# Fitting an antibody to the helices and loops of a ligase

The surface this antibody covers has two characters. Loops offer aromatic rings and a proline to the heavy chain (HC), while neighbouring helices present acidic side chains and an arginine to the light chain (LC). The target is a sequence annotated as UDP-N-acetylmuramate--L-alanine ligase from Frankliniella fusca, possibly a single domain.

Target sequence: MYRLLLVVLALAATVYSARVDYDYADVLHRVEVCLQPLPTEWGSFAQPRKEALKDAEYKIRYGFAKEKIIEVIDERMAIYPYAIDGTMRATVDKCLNASLP

Starting antibody Fv: VH: DVQLQESGPSLVKPSQTLSLTCSVTGDTSSIPYWSWIRKFPGNRLEYMGYVDLDGNARYNPSLKSRISITRDTSKNQYYLDLNSVTTEDTATYYCANSTFAYWGQGTLVTVSA VL: DIVLTQSPATLSVTPGNSVSLSCRASQSILRFLHWYQQKSHESPRLLIKFAKRLESGIPSRFSGSGSGTDFTLSINSVETEDFGMYFCQQIFDFPFTFGGGTKLEIK

Structure prediction before any mutation:
């Protein structure tokens, strides 16, 4: 049972990755561009741009809709209220809404 | 799981400094900042400010230079100091984590002569 | 500061009926809005984050909607444990202001 489940999950991940690779690279690049306003580092404890990109990458890899991609980026931005103000959040969201398919 | 508990005096005289402690237990390793919030009589909530993992703080401008939020990493404690208090500072004071998913039980502080 | 206006101030409902609570922002806050419940002698309880996302452990009869300036908290089939205060909070820009609250009470 458990070993069969692991094989099924591995096969699904392989097929999913192969199916998404073209769209994955394009969408990830568009997200990366829109995240440029975010700081690369904040204090000794955070990398907001890299963290937001990683959250988005997961959603893109598994074929989530644009709205879910924006949602996880918004959530990441909200945990750094000193580093990321409302103007910066609005700039990122505007870019994402215009750029993502 | 994370638990927060506020402690400090329940009665403070006008012009004195109100000093509160937030004691935190549980896994805090991924929490980037800690907030103080207060609730006035009449159910009005005010966000007071926060302190981050590096000890940097940001304060609501409504409190100007009266407020200080600090931390002691060795004790996992976060402190609120509000100086020059008046009766208008009478409120229940809360600490909360960065996502506002965890709050302390709150502590009522009365400012009275 | 961003002002959040909640309406109505008080809402009376018979258990089993559904209700909607309003929160309106003085400027666009996108989806950066949280909803809280606070019962007597308790701390605030996060219900909905980012306008629409149900917090873990919150019953599915609670839901949130809206973006920009107009937000709604909905409670399907109100239960007796749902009576109390409800607050919205914006987390768009510092300081992270709260609405004035809506009291949900038994009719």
């Amino acid at each position: 049972m458990y070993r069969l489940l692991l094989v099924v999950l591995a096969l699904a991940a392989t097929v999913y990755s192969a199916r998404v690779d073209y769209d994955y690279a394009d969408v990830l690049h568009r997200v990366e561009v829109c995240l440029q306003p975010l700081p690369t580092e904040w204090g000794s404890f955070a990398q907001p741009r890299k963290e937001a990109l990683k959250d988005a990458e997961y959603k893109i890899r598994y074929g989530f809709a644009k709205e879910k991609i924006i949602e996880v980026i918004d959530e990441r931005m909200a945990i750094y209220p000193y580093a990321i103000d409302g103007t910066m959040r609005a700039t990122v969201d505007k870019c994402l809404n215009a750029s993502l398919p | 799981d994370v638990q927060l508990q506020e402690s400090g005096p329940s009665l403070v005289k006008p012009s004195q400094t109100l000093s509160l402690t937030c004691s935190v237990t549980g896994d805090t390793s991924s929490i980037p900042y800690w907030s103080w919030i207060r609730k006035f009589p009449g159910n009005r909530l005010e966000y007071m400010g926060y302190v981050d993992l590096d000890g940097n703080a940001r304060y609501n401008p409504s409190l100007k230079s009266r407020i200080s939020i600090t931390r002691d990493t060795s004790k996992n404690q976060y402190y609120l100091d509000l100086n020059s208090v008046t009766t208008e500072d009478t409120a229940t004071y809360y600490c909360a984590n960065s996502t506002f998913a965890y709050w302390g039980q709150g502590t009522l502080v009365t400012v009275s002569a | 500061d961003i002002v959040l206006t909640q309406s109505p101030a008080t809402l009376s409902v018979t258990p089993g009926n559904s209700v909607s609570l309003s929160c309106r922002a003085s400027q666009s806050i996108l989806r950066f809005l949280h909803w809280y419940q606070q019962k007597s002698h308790e701390s605030p309880r996060l219900l909905i984050k980012f306008a629409k996302r149900l917090e873990s452990g919150i019953p599915s009869r609670f839901s949130g909607s809206g973006s920009g300036t107009d937000f709604t908290l909905s409670i399907n089939s109100v239960e007796t444990e749902d009576f109390g205060m409800y607050f919205c909070q914006q987390i768009f820009d510092f300081p992270f202001t709260f609405g004035g609250g809506t009291k949900l009470e038994i009719k």

Every structure and binding outcome here comes from computation rather than measurement. Each candidate makes one substitution in the running best. Antibody residues carry HC or LC and are numbered sequentially along each chain; unprefixed residues belong to the target.

## The Phe45 loop and Arg89

The first candidate, HC D54M, replaces a CDR-H2 aspartate that hydrogen-bonds to Ser44 and rests against Phe45. The variant is predicted to perform far better than the starting design and becomes the running best. Methionine contacts Trp42, Gly43 and Phe45, and its HC neighbours also pick up Trp42. A flexible, nonpolar side chain probably suits this aromatic patch better than a charge.

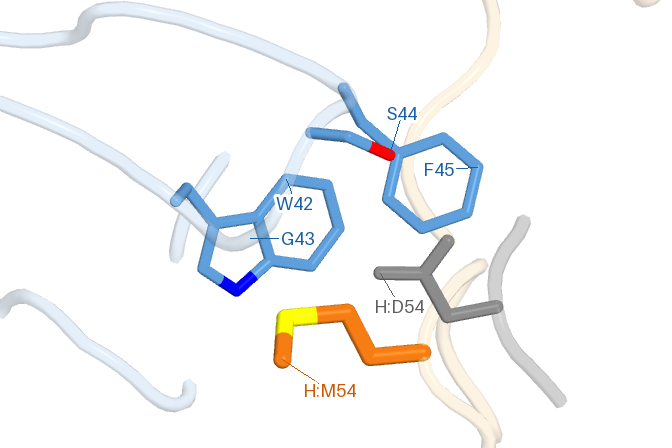
HC D54M, with the old side chain gray, the new one orange, and target Trp42, Gly43, Ser44 and Phe45 blue. Only one of the repeated predictions is pictured each time, with dashes for its possible hydrogen bonds; the description keeps to bonds found in a majority of the models.

LC I91V shortens a CDR-L3 residue whose backbone hydrogen-bonds to Arg89. Bearing this substitution, the antibody is expected to bind much less strongly. The backbone bond survives, and although LC Arg31 loses touch with Ile70, the contacts do not explain so large a drop.

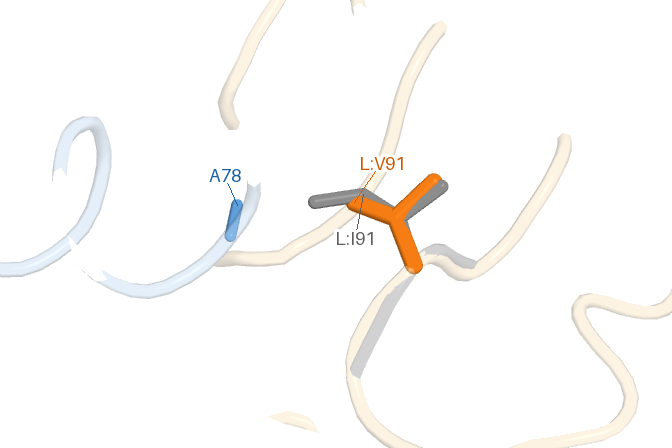
LC I91V beside target Ala78.

## Around Ile79 and Pro81

HC Y33H changes the CDR-H1 tyrosine lying against Ile79 and Pro81. Relative to the running best, it weakens the modelled association. Histidine keeps both contacts and adds a hydrogen bond to the Ile79 backbone, which apparently cannot make up for a smaller, more polar ring.

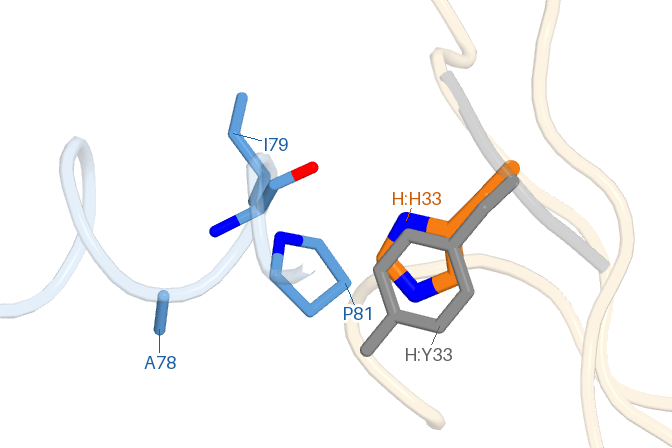
HC Y33H with target Ala78, Ile79 and Pro81.

HC Y33N puts a short amide in place of the same ring on Ile79 and Pro81. Predicted engagement wanes sharply. No reliable bound arrangement emerges, so there are no new contacts to read, but lost packing surface is a plausible cause.

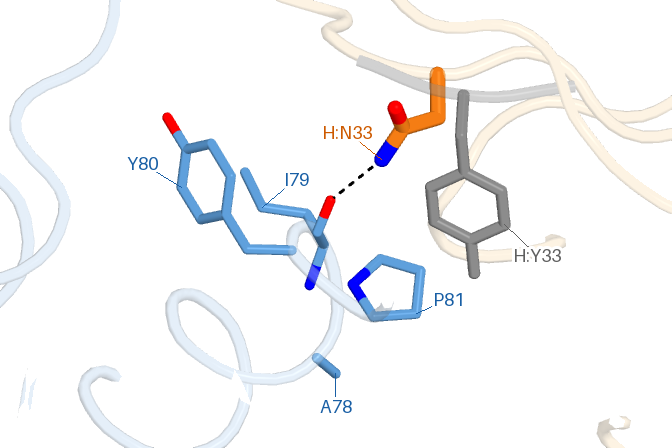
HC Y33N near target Ile79, Tyr80 and Pro81.

## The acidic helix

LC R53Q removes the charge from a CDR-L2 arginine that touches Glu71 and forms a salt bridge with Glu75. The variant performs better in the prediction and is carried forward alongside HC D54M. Glutamine hydrogen-bonds to both glutamates, suggesting that a neutral donor can serve this acidic site.

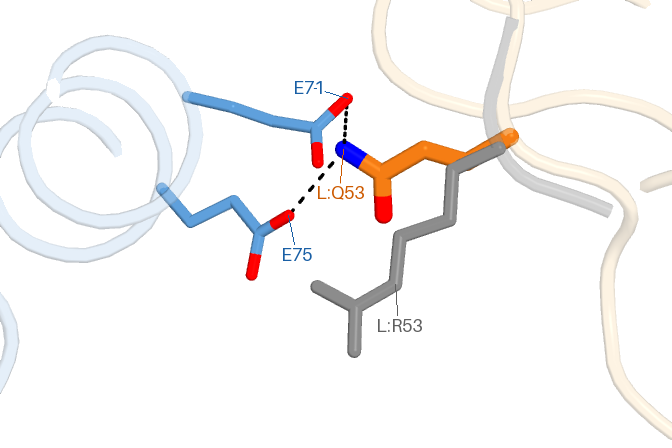
LC R53Q with target Glu71 and Glu75.

LC F32R puts a positive charge where a CDR-L1 phenylalanine meets Asp74 and Arg89. With it, the antibody is predicted to bind far less strongly. The complex cannot be modelled with confidence. Arginine might complement Asp74, but it sacrifices the ring and may repel Arg89.

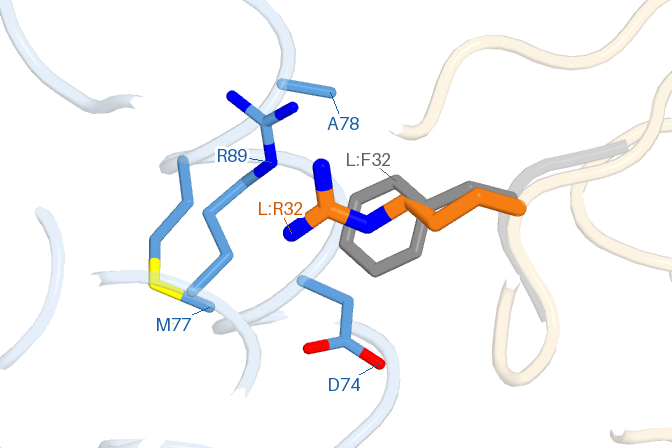
LC F32R among target Asp74, Met77, Ala78 and Arg89.

## From Trp42 to Tyr82

HC D52W swaps a small aspartate touching Trp42 for tryptophan. The computed association weakens greatly. The new ring reaches Trp42 and Tyr80, but HC Pro32, HC Leu53 and HC Met54 all lose Trp42. Its bulk seems to displace the packing of its neighbours.

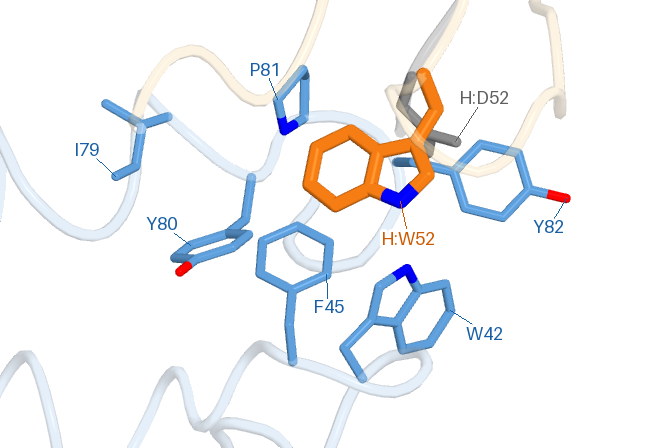
HC D52W with target Trp42, Phe45, Tyr80 and Tyr82.

HC Y33M offers Ile79 and Pro81 a flexible, nonpolar chain in place of their tyrosine partner. Modelled engagement falls steeply. Methionine holds only Pro81, and LC Gln53 loses its bond to Glu71. Hydrophobicity alone appears unable to replace a broad, flat ring.

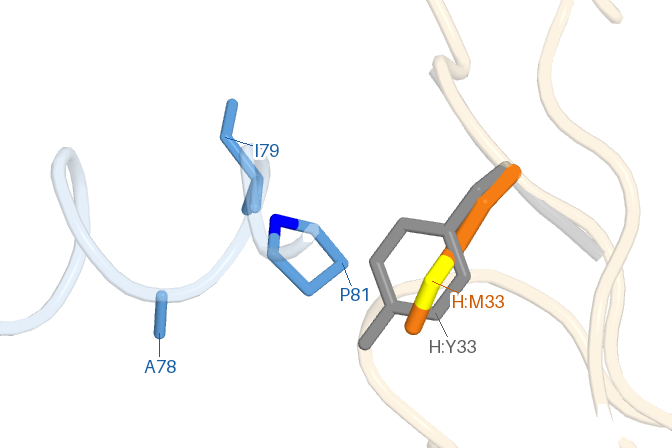
HC Y33M beside target Ile79 and Pro81.

HC Y50P replaces a CDR-H2 tyrosine that lies against Pro81 and Tyr82 and hydrogen-bonds to the Tyr82 backbone. This candidate is predicted to perform worse than the running best. Proline still touches both residues, but the bond goes and several HC residues release Trp42. New bonds from neighbours to Tyr82 apparently do not compensate.

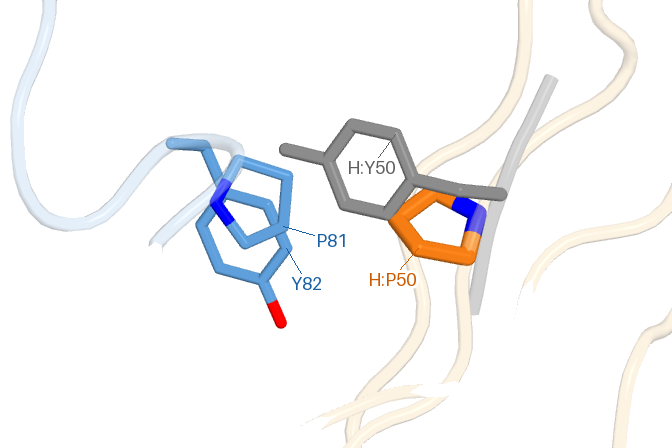
HC Y50P with target Pro81 and Tyr82.

HC Y50N trades that tyrosine on Pro81 and Tyr82 for a small polar residue. The antibody is expected to bind much less strongly. Asparagine hydrogen-bonds to Tyr82 but no longer touches Pro81, suggesting that polar contacts are a poor exchange for the ring's packing.

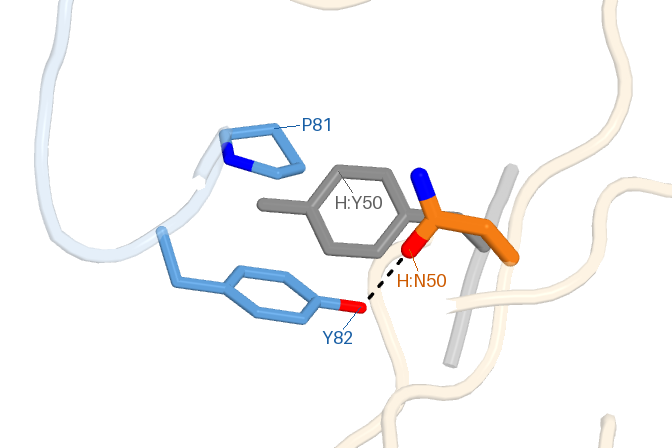
HC Y50N beside target Pro81 and Tyr82.

HC Y50I places a branched, nonpolar side chain at the same contact with Pro81 and Tyr82. It greatly weakens the predicted association. Isoleucine reaches both, yet the backbone bond disappears and several neighbours lose Trp42. Shape probably matters here as well as hydrophobicity.

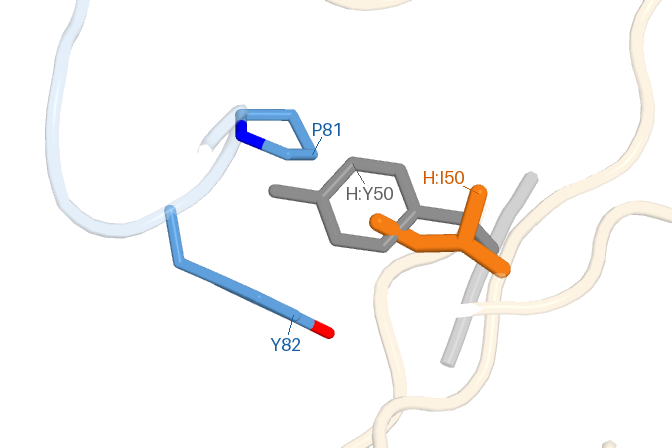
HC Y50I near target Pro81 and Tyr82.

## The glutamate pair and the Ile79 backbone

LC Q53N shortens the amide that hydrogen-bonds to Glu71 and Glu75. Computed engagement persists essentially unchanged, so glutamine stays. Asparagine touches Glu71 and bonds to Glu75, which suggests that the hydrogen bond to Glu71 is dispensable.

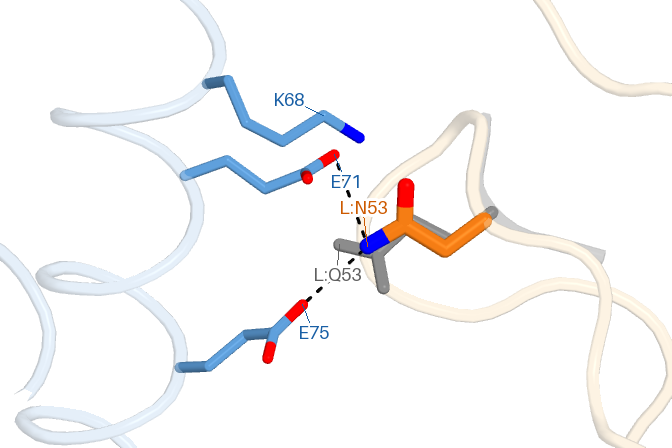
LC Q53N with target Lys68, Glu71 and Glu75.

HC P32T replaces a CDR-H1 proline resting against Trp42 and Ile79. The variant is predicted to outperform the running best and takes its place. Threonine keeps both contacts and adds a hydrogen bond to the Ile79 backbone. Unlike proline it can donate such bonds, and gaining one without losing packing is the likely benefit.

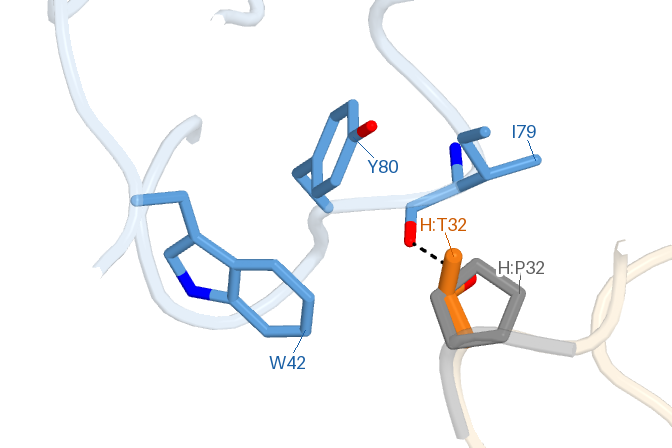
HC P32T with target Trp42, Ile79 and Tyr80.

LC Q53R restores the original arginine where glutamine bonds to Glu71 and Glu75, now with HC Thr32 present. The antibody binds with about the same predicted strength, and glutamine is retained. The Glu75 salt bridge returns. The contacts do not explain why glutamine's earlier advantage is absent here.

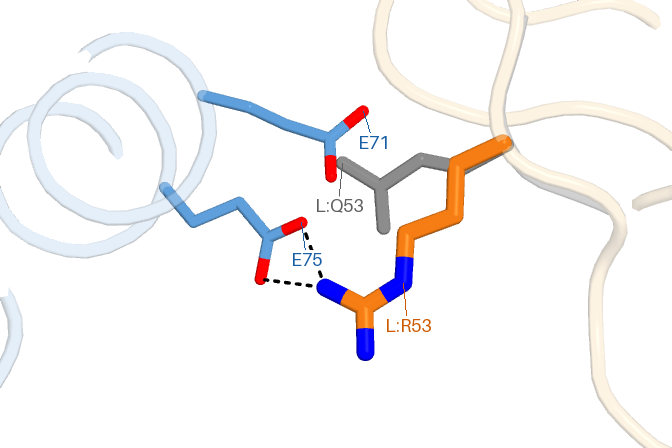
LC Q53R beside target Glu71 and Glu75.

## The helical face from Asp74 to Asp93

LC F32D introduces an acid where phenylalanine touches Asp74 and Arg89. Relative to the running best, the modelled association weakens. Aspartate forms a salt bridge with Arg89 but sits close to the like charge of Asp74. With opposite charges side by side, this spot probably suits a neutral ring better than either charge.

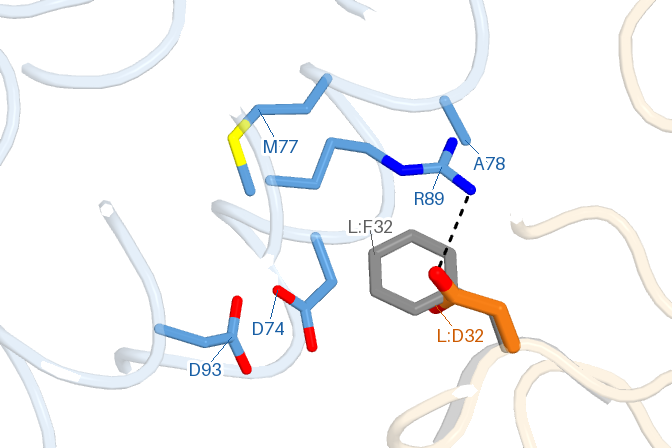
LC F32D among target Asp74, Arg89 and Asp93.

LC F50K exchanges a CDR-L2 ring spanning Asp74, Glu75 and Ala78 for lysine. Predicted engagement drops sharply. Lysine makes a salt bridge with Glu75 but gives up the ring's packing, and some HC contacts with Trp42 and Ile79 vanish. Even an acidic helix may gain more from broad coverage than from a matching charge.

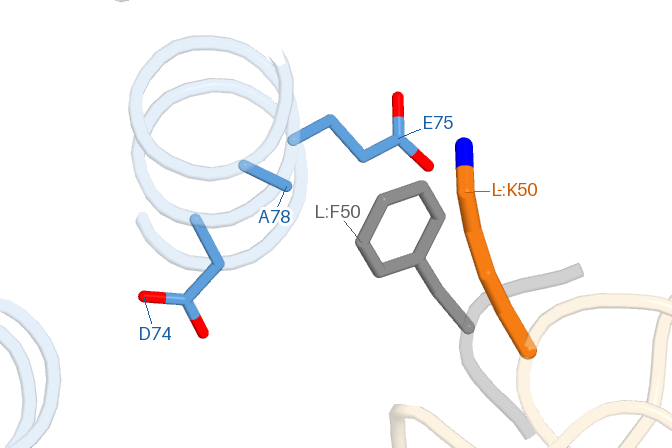
LC F50K with target Asp74, Glu75 and Ala78.

LC L30Y enlarges a CDR-L1 leucine touching Ala90 and Asp93. The variant is predicted to perform on par with the running best, which keeps leucine. Tyrosine meets the same partners. Elsewhere, LC Phe92 gains Arg89, while LC Arg31 loses its Asp74 salt bridge and HC Thr32 loses Trp42, changes that may offset one another.

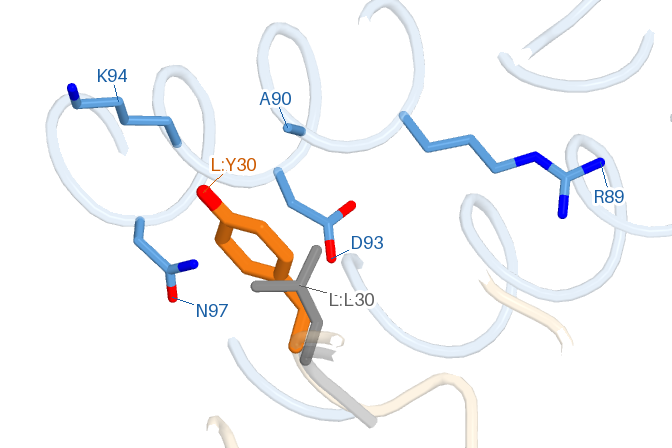
LC L30Y near target Arg89, Ala90 and Asp93.

## The Tyr82 backbone

HC Y50F removes the hydroxyl from the tyrosine that covers Pro81 and Tyr82 and bonds to the latter's backbone. Expected binding strength is about unchanged, and tyrosine stays. Phenylalanine loses the bond but preserves the packing. Together with the other substitutions here, this points to the aromatic ring as the important feature.

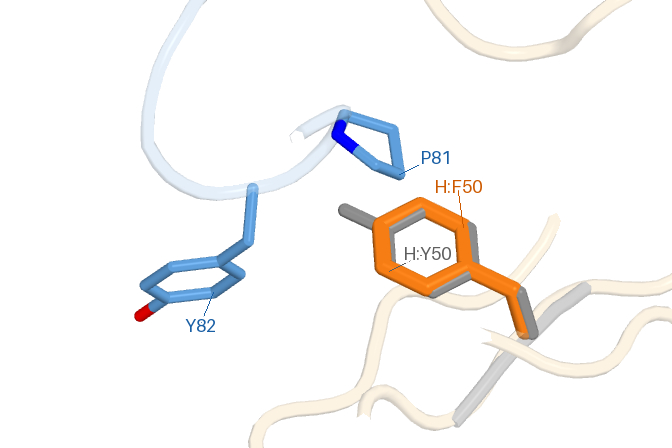
HC Y50F with target Pro81 and Tyr82.

## The whole interface

The overall best combines HC D54M, HC P32T and LC R53Q, and is predicted to bind far better than the start, with a confidently modelled interface.

Final antibody Fv: VH: DVQLQESGPSLVKPSQTLSLTCSVTGDTSSITYWSWIRKFPGNRLEYMGYVDLMGNARYNPSLKSRISITRDTSKNQYYLDLNSVTTEDTATYYCANSTFAYWGQGTLVTVSA VL: DIVLTQSPATLSVTPGNSVSLSCRASQSILRFLHWYQQKSHESPRLLIKFAKQLESGIPSRFSGSGSGTDFTLSINSVETEDFGMYFCQQIFDFPFTFGGGTKLEIK

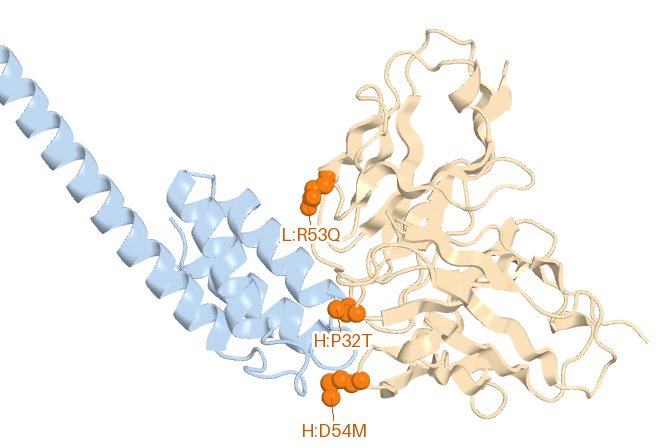
The final complex, with the target pale blue, the antibody pale orange, and side chains that differ from the start as orange spheres.

On the target's loops, the predictions favor nonpolar coverage: methionine at HC 54 against Trp42 and Phe45, tyrosine at HC 33 against Ile79 and Pro81, and tyrosine or phenylalanine at HC 50 against Pro81 and Tyr82. Threonine at HC 32 adds a hydrogen bond while keeping its packing.

On the helices, they favor phenylalanine at LC 32 and LC 50 despite the surrounding charges, and isoleucine over valine at LC 91 for unclear reasons. LC 53 accepts several hydrogen-bond donors, with glutamine matching or beating the others tried, and LC 30 accommodates leucine or tyrosine.

The changes to avoid, by these predictions, are crowding Trp42 with tryptophan at HC 52 and giving up the interface's large rings for smaller, aliphatic or charged side chains, even when the exchange brings a new hydrogen bond or salt bridge.